Engineer: The target is the BAR domain of Arabidopsis thaliana AGD2, an ADP-ribosylation factor GTPase-activating protein: AGFINLEDSPMFQKQVFSLEGTSDELKDRCQKLYKGVKKFMGALGEASTGVSAFADSLEEFGAGHDDPVSVSIGGPVISKFINTLRELSSYKEFLRSQVEHVLLERLTNFMTVDLQEAKESRRRFDKAVHSYDQAREKFVSLKKNTRGDIVAELEEDLENSKSAFEKSRFNLVNSLMTIEAKKKYEFLESISAIMDSHFKYFKLGYDLLSQLEPYIHQVLTYAQQ

The starting design is a 63-residue minibinder: SLAEEIEKMNYLEASDVIVELTEKLQKKEDATEEDYKIVRENFMKVAKGEDIKKSAKEILKLF

Predicted complex (target, then binder):
């Protein structure tokens, strides 16, 4: 809001350059964040697959143990361990999908919509500056004996191009200010939601493993005999 | 009904319902391994991009 009323002065131009520099840094940081999120999602997916594969291997290993002690103690407990691993795998995959929908999609939309609008606003501003400069050069180059209808036409062209320049400048500043304001709210919300997703993921896992503890103690007590 | 409310939810709201129902299942004394299998299968469906609201409603049926 503070930049909307700024005059076209050297101070105003420095403020616009500062906003654009900040926006360019934001673009680079968003691209780096996108790569980091993709890597994190990939690691979650691989870990989930690995836990599931471990559960499958354990199930195959357990199928080969038929001695009476193993059957009386290990069979039911091993089945519980296998099922727990499969649940943990699914919780991790669910976390991965929440990261995708909450953060990756929002980041993608920000880069493809909001940052592109600022880029287009800059392009339109550059064109309007060029048109205004050309109109100014034609007007300044007029000879004193130029016909009045020609002068009037060039005066109209100058006024129209100045108005278009001022409008495009306003639109550019607004797009840059919108990016600065929007990034704080949207990304803070998304990161907070991701941390909450992690909290819920660990809580589901902890509660599940806590139910497994009596079966762990059963095996450990038997093994000490 | 909660099923009708789920249909109006966005992704985050439906995700919260799935977590809450899963927590309730973990505390349910008569929960079976088949119940957990149904929840697990629906988690995987959501992860593959299937309708999260449909999965929330499927898990709700366990109660």
């Amino acid at each position: 809001a503070g930049f909307i009323n700024l005059e076209d002065s050297p101070m105003f131009q420095k403020q616009v350059f500062s906003l654009e520099g900040t926006s360019d840094e934001l673009k680079d940081r968003c691209q780096k964040l996108y790569k980091g999120v993709k890597k994190f999602m990939g690691a979650l997916g691989e870990a989930s697959t690995g836990v599931s594969a471990f559960a499958d291997s354990l199930e195959e290993f357990g199928a080969g143990h038929d001695d009476p002690v193993s059957v009386s103690i290990g069979g039911p407990v091993i089945s519980k361990f296998i099922n727990t691993l499969r649940e943990l795998s699914s919780y991790k995959e669910f976390l991965r999908s929440q990261v995708e929908h909450v953060l990756l999609e929002r980041l993608t939309n920000f880069m493809t919509v909001d940052l592109q609008e600022a880029k287009e606003s800059r392009r339109r501003f550059d064109k309007a500056v060029h048109s205004y400069d050309q109109a100014r050069e034609k007007f300044v180059s007029l000879k004193k004996n130029t016909r009045g209808d020609i002068v009037a036409e060039l005066e109209e062209d100058l006024e129209n191009s100045k108005s278009a320049f001022e409008k495009s400048r306003f639109n550019l500043v607004n797009s840059l200010m919108t990016i600065e304001a929007k990034k704080k709210y949207e990304f803070l919300e998304s990161i907070s939601a991701i941390m909450d997703s992690h909290f819920k993921y660990f809580k589901l896992g902890y509660d599940l493993l806590s139910q497994l503890e009596p079966y762990i103690h059963q095996v450990l007590t038997y093994a000490q005999q | 009904s909660l099923a009708e409310e789920i249909e109006k939810m966005n992704y985050l709201e439906a995700s919260d319902v799935i977590v809450e129902l899963t927590e309730k299942l973990q505390k349910k004394e008569d929960a079976t391994e088949e119940d957990y299998k149904i929840v697990r299968e629906n988690f995987m469906k959501v992860a593959k991009g299937e309708d999260i609201k449909k999965s929330a409603k499927e898990i709700l049926k366990l109660f």

How does it sit?

Analyst: Its second and third helices lie against a helical target surface. Binder Ile18, Phe43 and Val46 gather around target Phe94, while binder Val19 and Thr22 meet target Leu204. Hydrogen bonds and salt bridges flank this patch. Every structure and outcome here is a model's prediction, not a laboratory measurement.

Engineer: Binder Ser15 hydrogen-bonds to target Gln98. Does S15L impair binding?

Analyst: Yes, predicted binding is impaired, and the candidate has no reliable pose. Leucine cannot make that hydrogen bond and may be too bulky here.

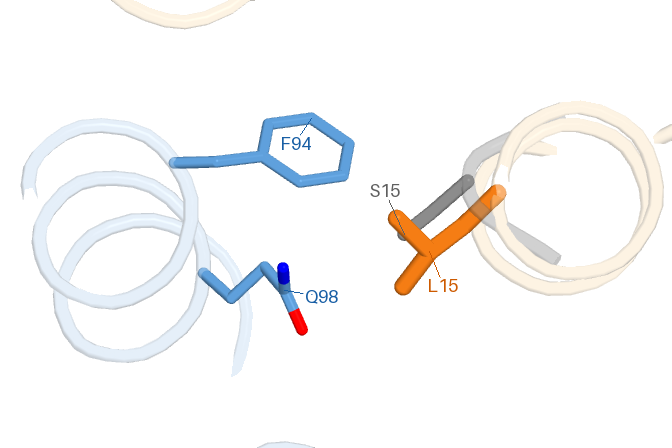
S15L near target Phe94 and Gln98, with the old side chain gray, the new one orange and target residues blue. Here and below, any dashes link polar atoms that lie close in one sampled model; the text counts only contacts that most of the models share.

Engineer: Binder Tyr36 rests against target Glu87. What consequence does Y36R have?

Analyst: Predicted binding becomes much weaker. Arginine might seem suited to a glutamate neighbor, but its contacts are unknown, leaving the loss unexplained.

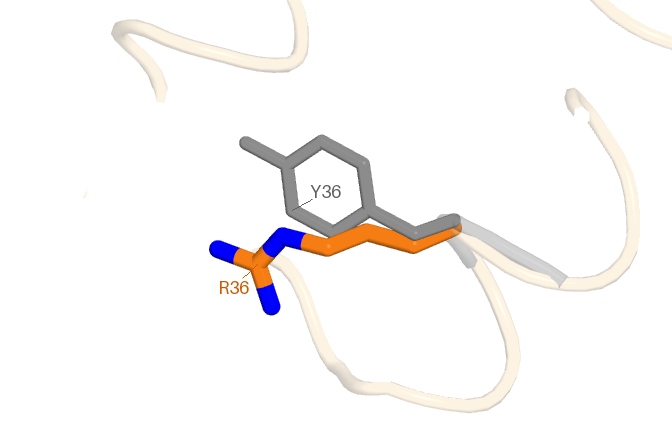
Y36R, with the old binder laid onto the new pose and no target residue close enough to draw.

Engineer: Binder Ala47 touches target Glu93, and its backbone hydrogen-bonds to target Arg96. What is expected of A47G?

Analyst: Binding likely improves, making this the incumbent, the design that new swaps build on. Glycine keeps the backbone bond, binder Tyr11 gains a bond to target Ser97's backbone, and binder Ile52 reaches target Phe94. Removing the methyl may let the binder settle closer.

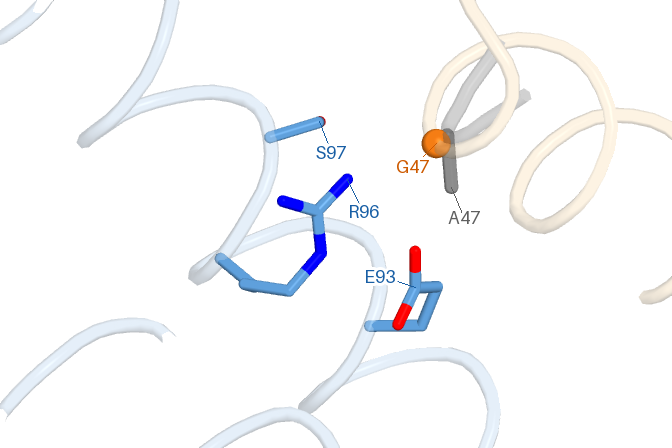
A47G beside target Glu93, Arg96 and Ser97.

Engineer: Binder Phe43 contacts target Ser90, Tyr91, Phe94 and Leu204. Does F43I impair binding?

Analyst: Yes, slightly, in the prediction. Isoleucine keeps only Ser90 and Phe94, so the shorter, branched chain probably lacks the reach to fill this site.

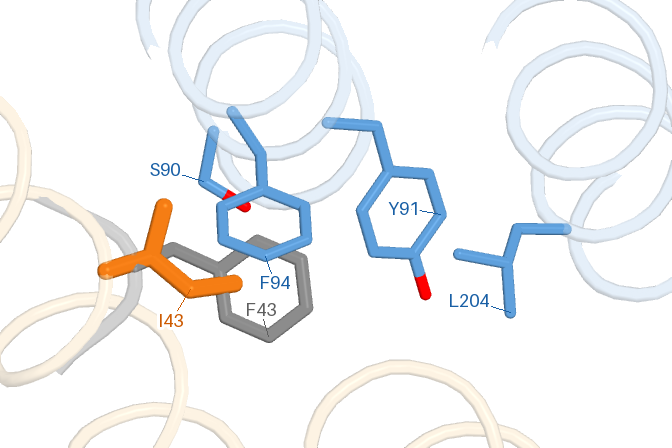
F43I among target Ser90, Tyr91, Phe94 and Leu204.

Engineer: Binder Tyr11 bonds to target Ser97 and touches Gln98, His101 and Val102. Binder Gln26 bonds to target Tyr91, Leu204 and Gln211. What does Y11H/Q26F do?

Analyst: Modelled binding becomes much weaker, with no dependable pose. Disturbing two hydrogen-bonding sites together may be too costly.

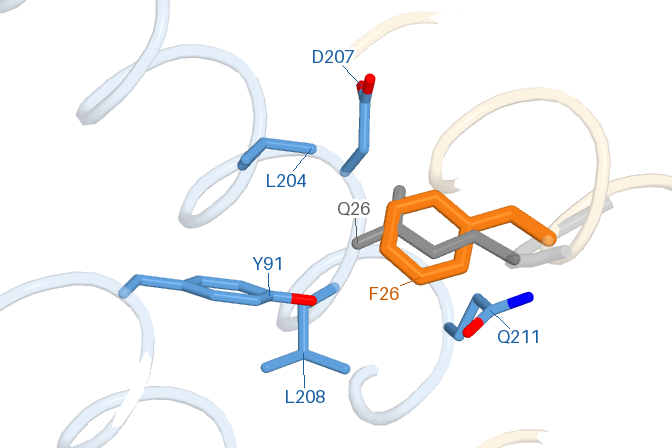
Q26F near target Tyr91, Leu204 and Gln211.

Engineer: What is expected of Y11H alone, replacing that tyrosine beside target Ser97?

Analyst: Binding is likely impaired, though less severely. Histidine bonds to target Gln98 and touches His101, but loses Val102 and both Ser97 bonds. It seems too short to stand in for tyrosine.

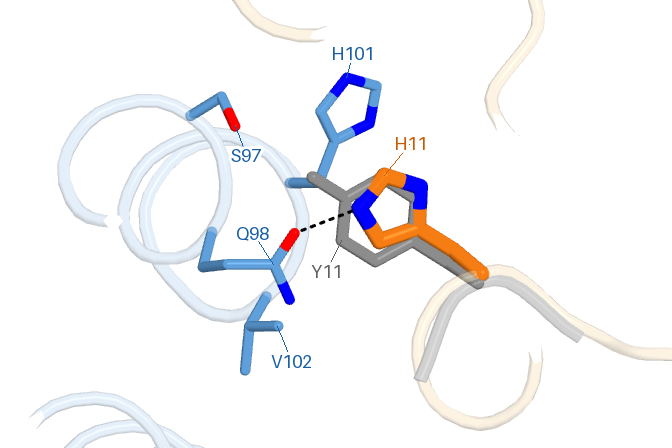
Y11H beside target Ser97, Gln98, His101 and Val102.

Engineer: Does Y11T, replacing the same tyrosine, impair binding?

Analyst: Yes, predicted binding falls sharply, and no trustworthy pose emerges. Threonine offers a hydroxyl, but presumably cannot match the ring's reach or packing surface.

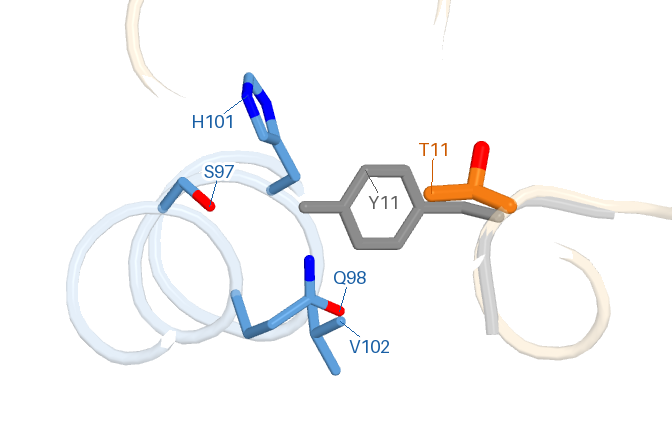
Y11T with target Ser97, Gln98, His101 and Val102.

Engineer: Binder Val39 has no consistent target contact, while Phe43 sits among target Ser90, Tyr91, Phe94 and Leu204. What follows from V39A/F43I?

Analyst: Predicted binding becomes weaker. Isoleucine again misses Tyr91 and Leu204, and alanine finds no steady partner. The drop exceeds that of F43I alone, so Val39 may support the binder's own packing.

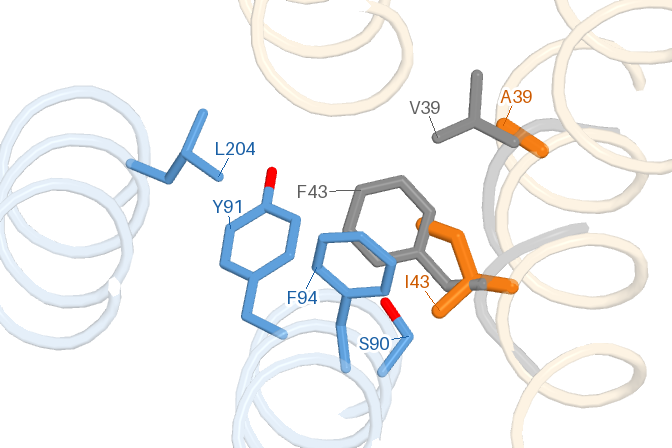
V39A/F43I with target Ser90, Tyr91, Phe94 and Leu204.

Engineer: Binder Asp16 pairs with target Lys200 but lies near the like-charged Asp196, and binder Tyr36 touches target Glu87. How should D16Q/Y36H compare with the incumbent?

Analyst: Binding is likely impaired. Glutamine touches and hydrogen-bonds to Lys200, while histidine only grazes Glu87. Losing the salt bridge may outweigh the relief from repulsion, but neither swap is isolated.

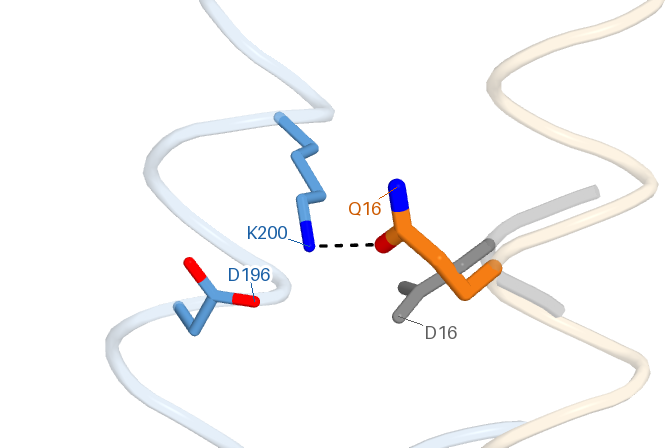
D16Q beside target Asp196 and Lys200.

Engineer: Binder Leu12 lies against target Val102 and Ala193. Does L12R impair binding?

Analyst: No, it slightly improves predicted binding and joins A47G in the incumbent. Arginine gives up Val102, keeps Ala193 and forms a salt bridge with target Asp196. Its long stem and positive tip probably suit a nonpolar patch with an acidic rim.

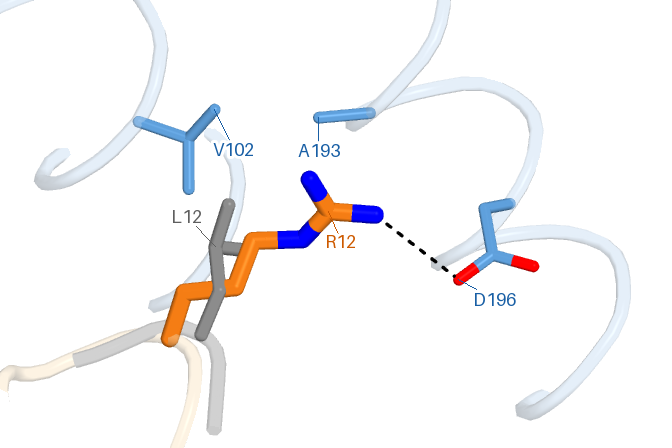
L12R near target Val102, Ala193 and Asp196.

Engineer: Binder Gln26 bonds to target Tyr91 and Leu204's backbone, and through its own backbone to target Gln211. What consequence does Q26K have?

Analyst: Computed binding becomes much weaker. Lysine keeps the first two bonds but loses Gln211, and binder Arg40 loses its salt bridge to target Glu87. A charge may sit poorly here, though the contacts hardly explain so large a drop.

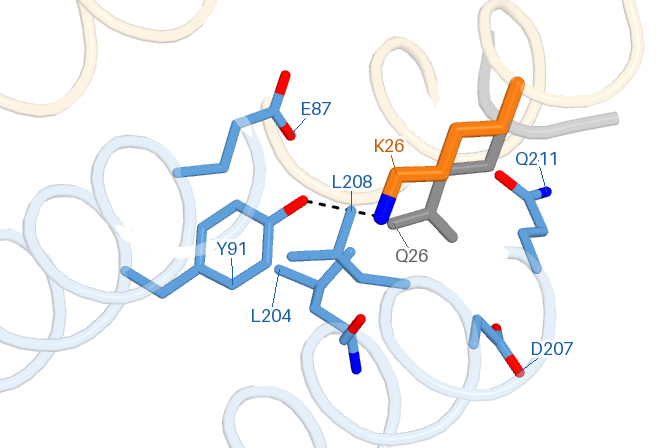
Q26K with target Glu87, Tyr91, Leu204 and Gln211.

Engineer: Binder Thr22 touches target Leu204, and binder Tyr36 target Glu87. What is the outlook for T22V/Y36R?

Analyst: Predicted binding is probably impaired, with some doubt. Both contacts persist and valine adds target Tyr91, but binder Arg40 loses its salt bridge and binder Phe43 leaves Leu204. Those losses may outweigh the gain.

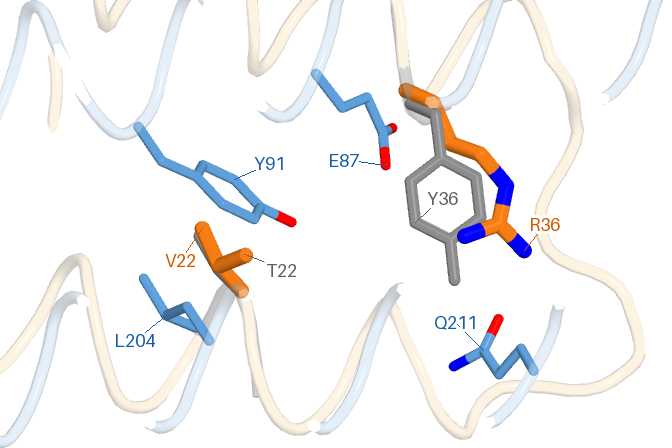
T22V/Y36R with target Glu87, Tyr91, Leu204 and Gln211.

Engineer: Binder Arg12 meets target Ala193 and Asp196, and binder Phe43 spans target Ser90, Tyr91, Phe94 and Leu204. Does R12L/F43M impair binding?

Analyst: No, predicted binding improves slightly, and the incumbent becomes F43M/A47G. Leucine returns to target Val102, while methionine holds Ser90, Tyr91 and Phe94. Since R12L only undoes a slight gain, methionine probably deserves the credit. Its flexible chain reaches Tyr91, which isoleucine misses.

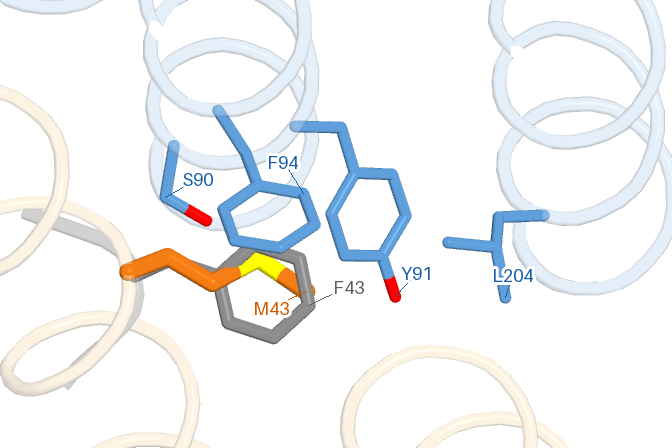
F43M among target Ser90, Tyr91, Phe94 and Leu204.

Engineer: Binder Met44 lies across target Ser90 and Glu93. What does M44T do?

Analyst: Modelled binding becomes weaker. Threonine just brushes Ser90 and loses Glu93, probably because it is too short. Its branching is also less favorable in a helix.

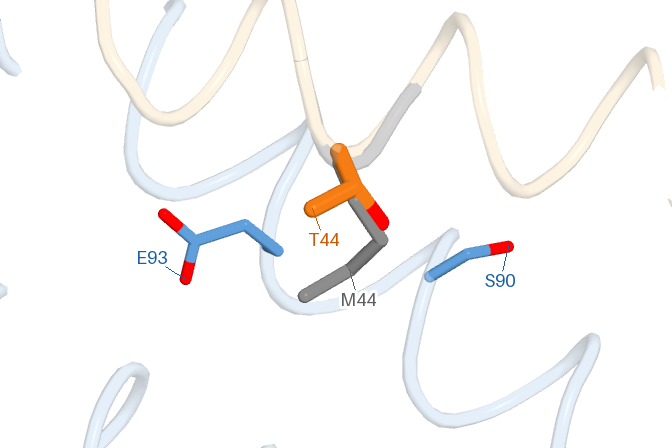
M44T beside target Ser90 and Glu93.

Engineer: Binder Arg40 leans on target Arg86 and pairs with Glu87. Binder Val46 touches target Phe94 and makes a backbone bond to Ser97. What is expected of R40H/V46F?

Analyst: Binding is likely much impaired. Histidine contacts target Arg86 and Ser90 without the salt bridge. Phenylalanine spreads over target Phe94, Ser97 and His101, while binder Tyr11 loses a Ser97 bond. Lost charge pairing, crowding or both could be responsible.

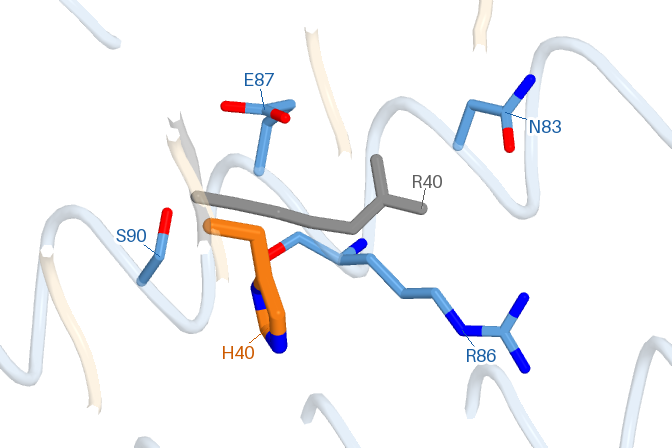
R40H near target Asn83, Arg86, Glu87 and Ser90.

Engineer: Binder Tyr11 bonds twice to target Ser97, and binder Gly47's backbone bonds to target Arg96. Does Y11F/G47L impair binding?

Analyst: Yes, predicted binding is severely impaired, and the placement is uncertain. The candidate removes a bonding hydroxyl and adds bulk at a close approach, and either might do the damage.

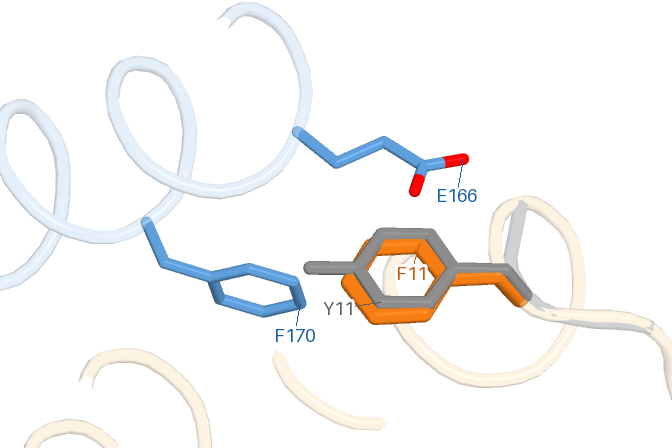
Y11F, with the old binder laid onto the new pose, near target Glu166 and Phe170.

Engineer: Binder Gln26 bonds to target Tyr91, Leu204 and Gln211, and binder Glu33 touches and bonds to target Asn83. What follows from Q26V/E33N?

Analyst: Predicted binding becomes weaker. Asparagine keeps the Asn83 bond. Valine touches target Asp207 and Leu208 and keeps the backbone bond to Gln211, but cannot make glutamine's side-chain bonds. That is a plausible cause, though the swaps are not separated.

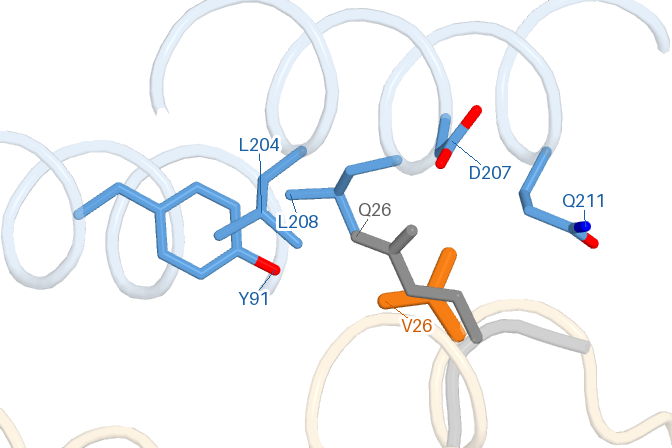
Q26V with target Tyr91, Leu204, Asp207, Leu208 and Gln211.

Engineer: Binder Tyr36 still rests on target Glu87. How should Y36K compare with the incumbent?

Analyst: Binding is likely comparable, so the incumbent stays. Lysine only skims Glu87, and binder Arg40 loses its salt bridge there. Neither the ring nor that bridge appears essential in this background.

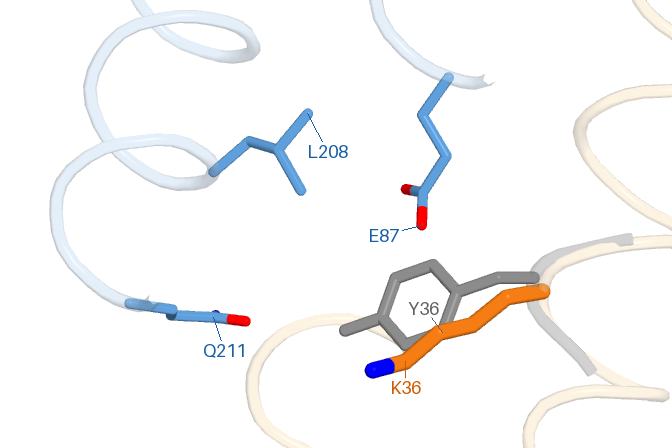
Y36K with target Glu87, Leu208 and Gln211.

Engineer: Binder Leu12 touches target Val102, and binder Tyr36 target Glu87. Does L12R/Y36R impair binding?

Analyst: No, predicted binding improves slightly, and both swaps are kept. Binder Arg12 contacts target Val102 and Ala193 and forms a salt bridge with Glu189. Binder Arg36 scarcely meets Glu87, and Arg40 loses its bridge. Given its earlier gain, L12R is the likelier contributor. The contacts do not explain why Y36R is tolerated here yet so costly in the starting design.

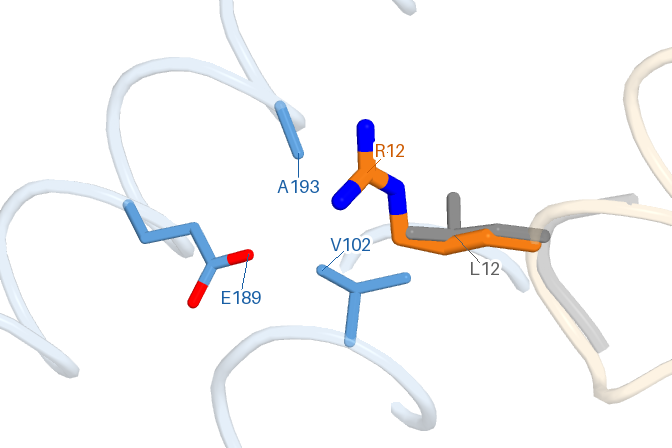
L12R near target Val102, Glu189 and Ala193.

Engineer: Which design is best overall?

Analyst: L12R/Y36R/F43M/A47G is predicted to bind far better than the start, with moderate confidence in its interface: SLAEEIEKMNYREASDVIVELTEKLQKKEDATEEDRKIVRENMMKVGKGEDIKKSAKEILKLF

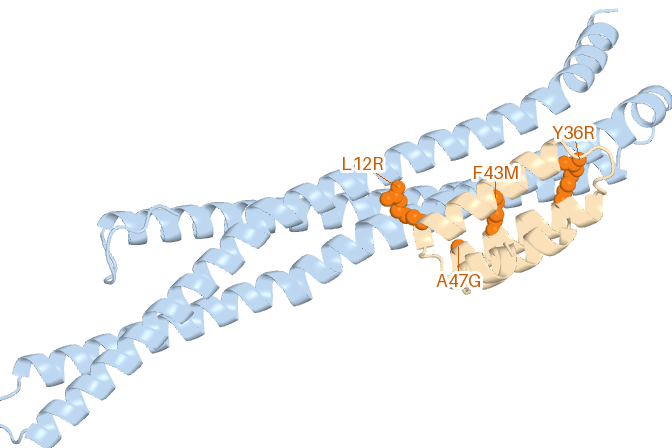
The final complex, with the target pale blue, the binder pale orange and side chains that differ from the start as orange spheres.

Engineer: What does this target want from a binder?

Analyst: The predictions favor a largely nonpolar center over target Tyr91, Phe94 and Leu204, supplied by binder Ile18, Val19, Thr22, Val46 and a long, flexible Met43, with Met44 reaching target Ser90 and Glu93. Around it they favor hydrogen bonds from binder Tyr11, Ser15 and Gln26, a tiny residue at 47, and, mildly, arginine at 12 to meet the nearby target acids.

They disfavor shortening binder residues 11, 43 or 44, putting leucine at 15, and replacing Gln26. Binder Asp16 and Arg40 seem worth keeping, though that evidence comes only from paired swaps. Position 36 depends on context, so a swap there needs judging in the design that will carry it.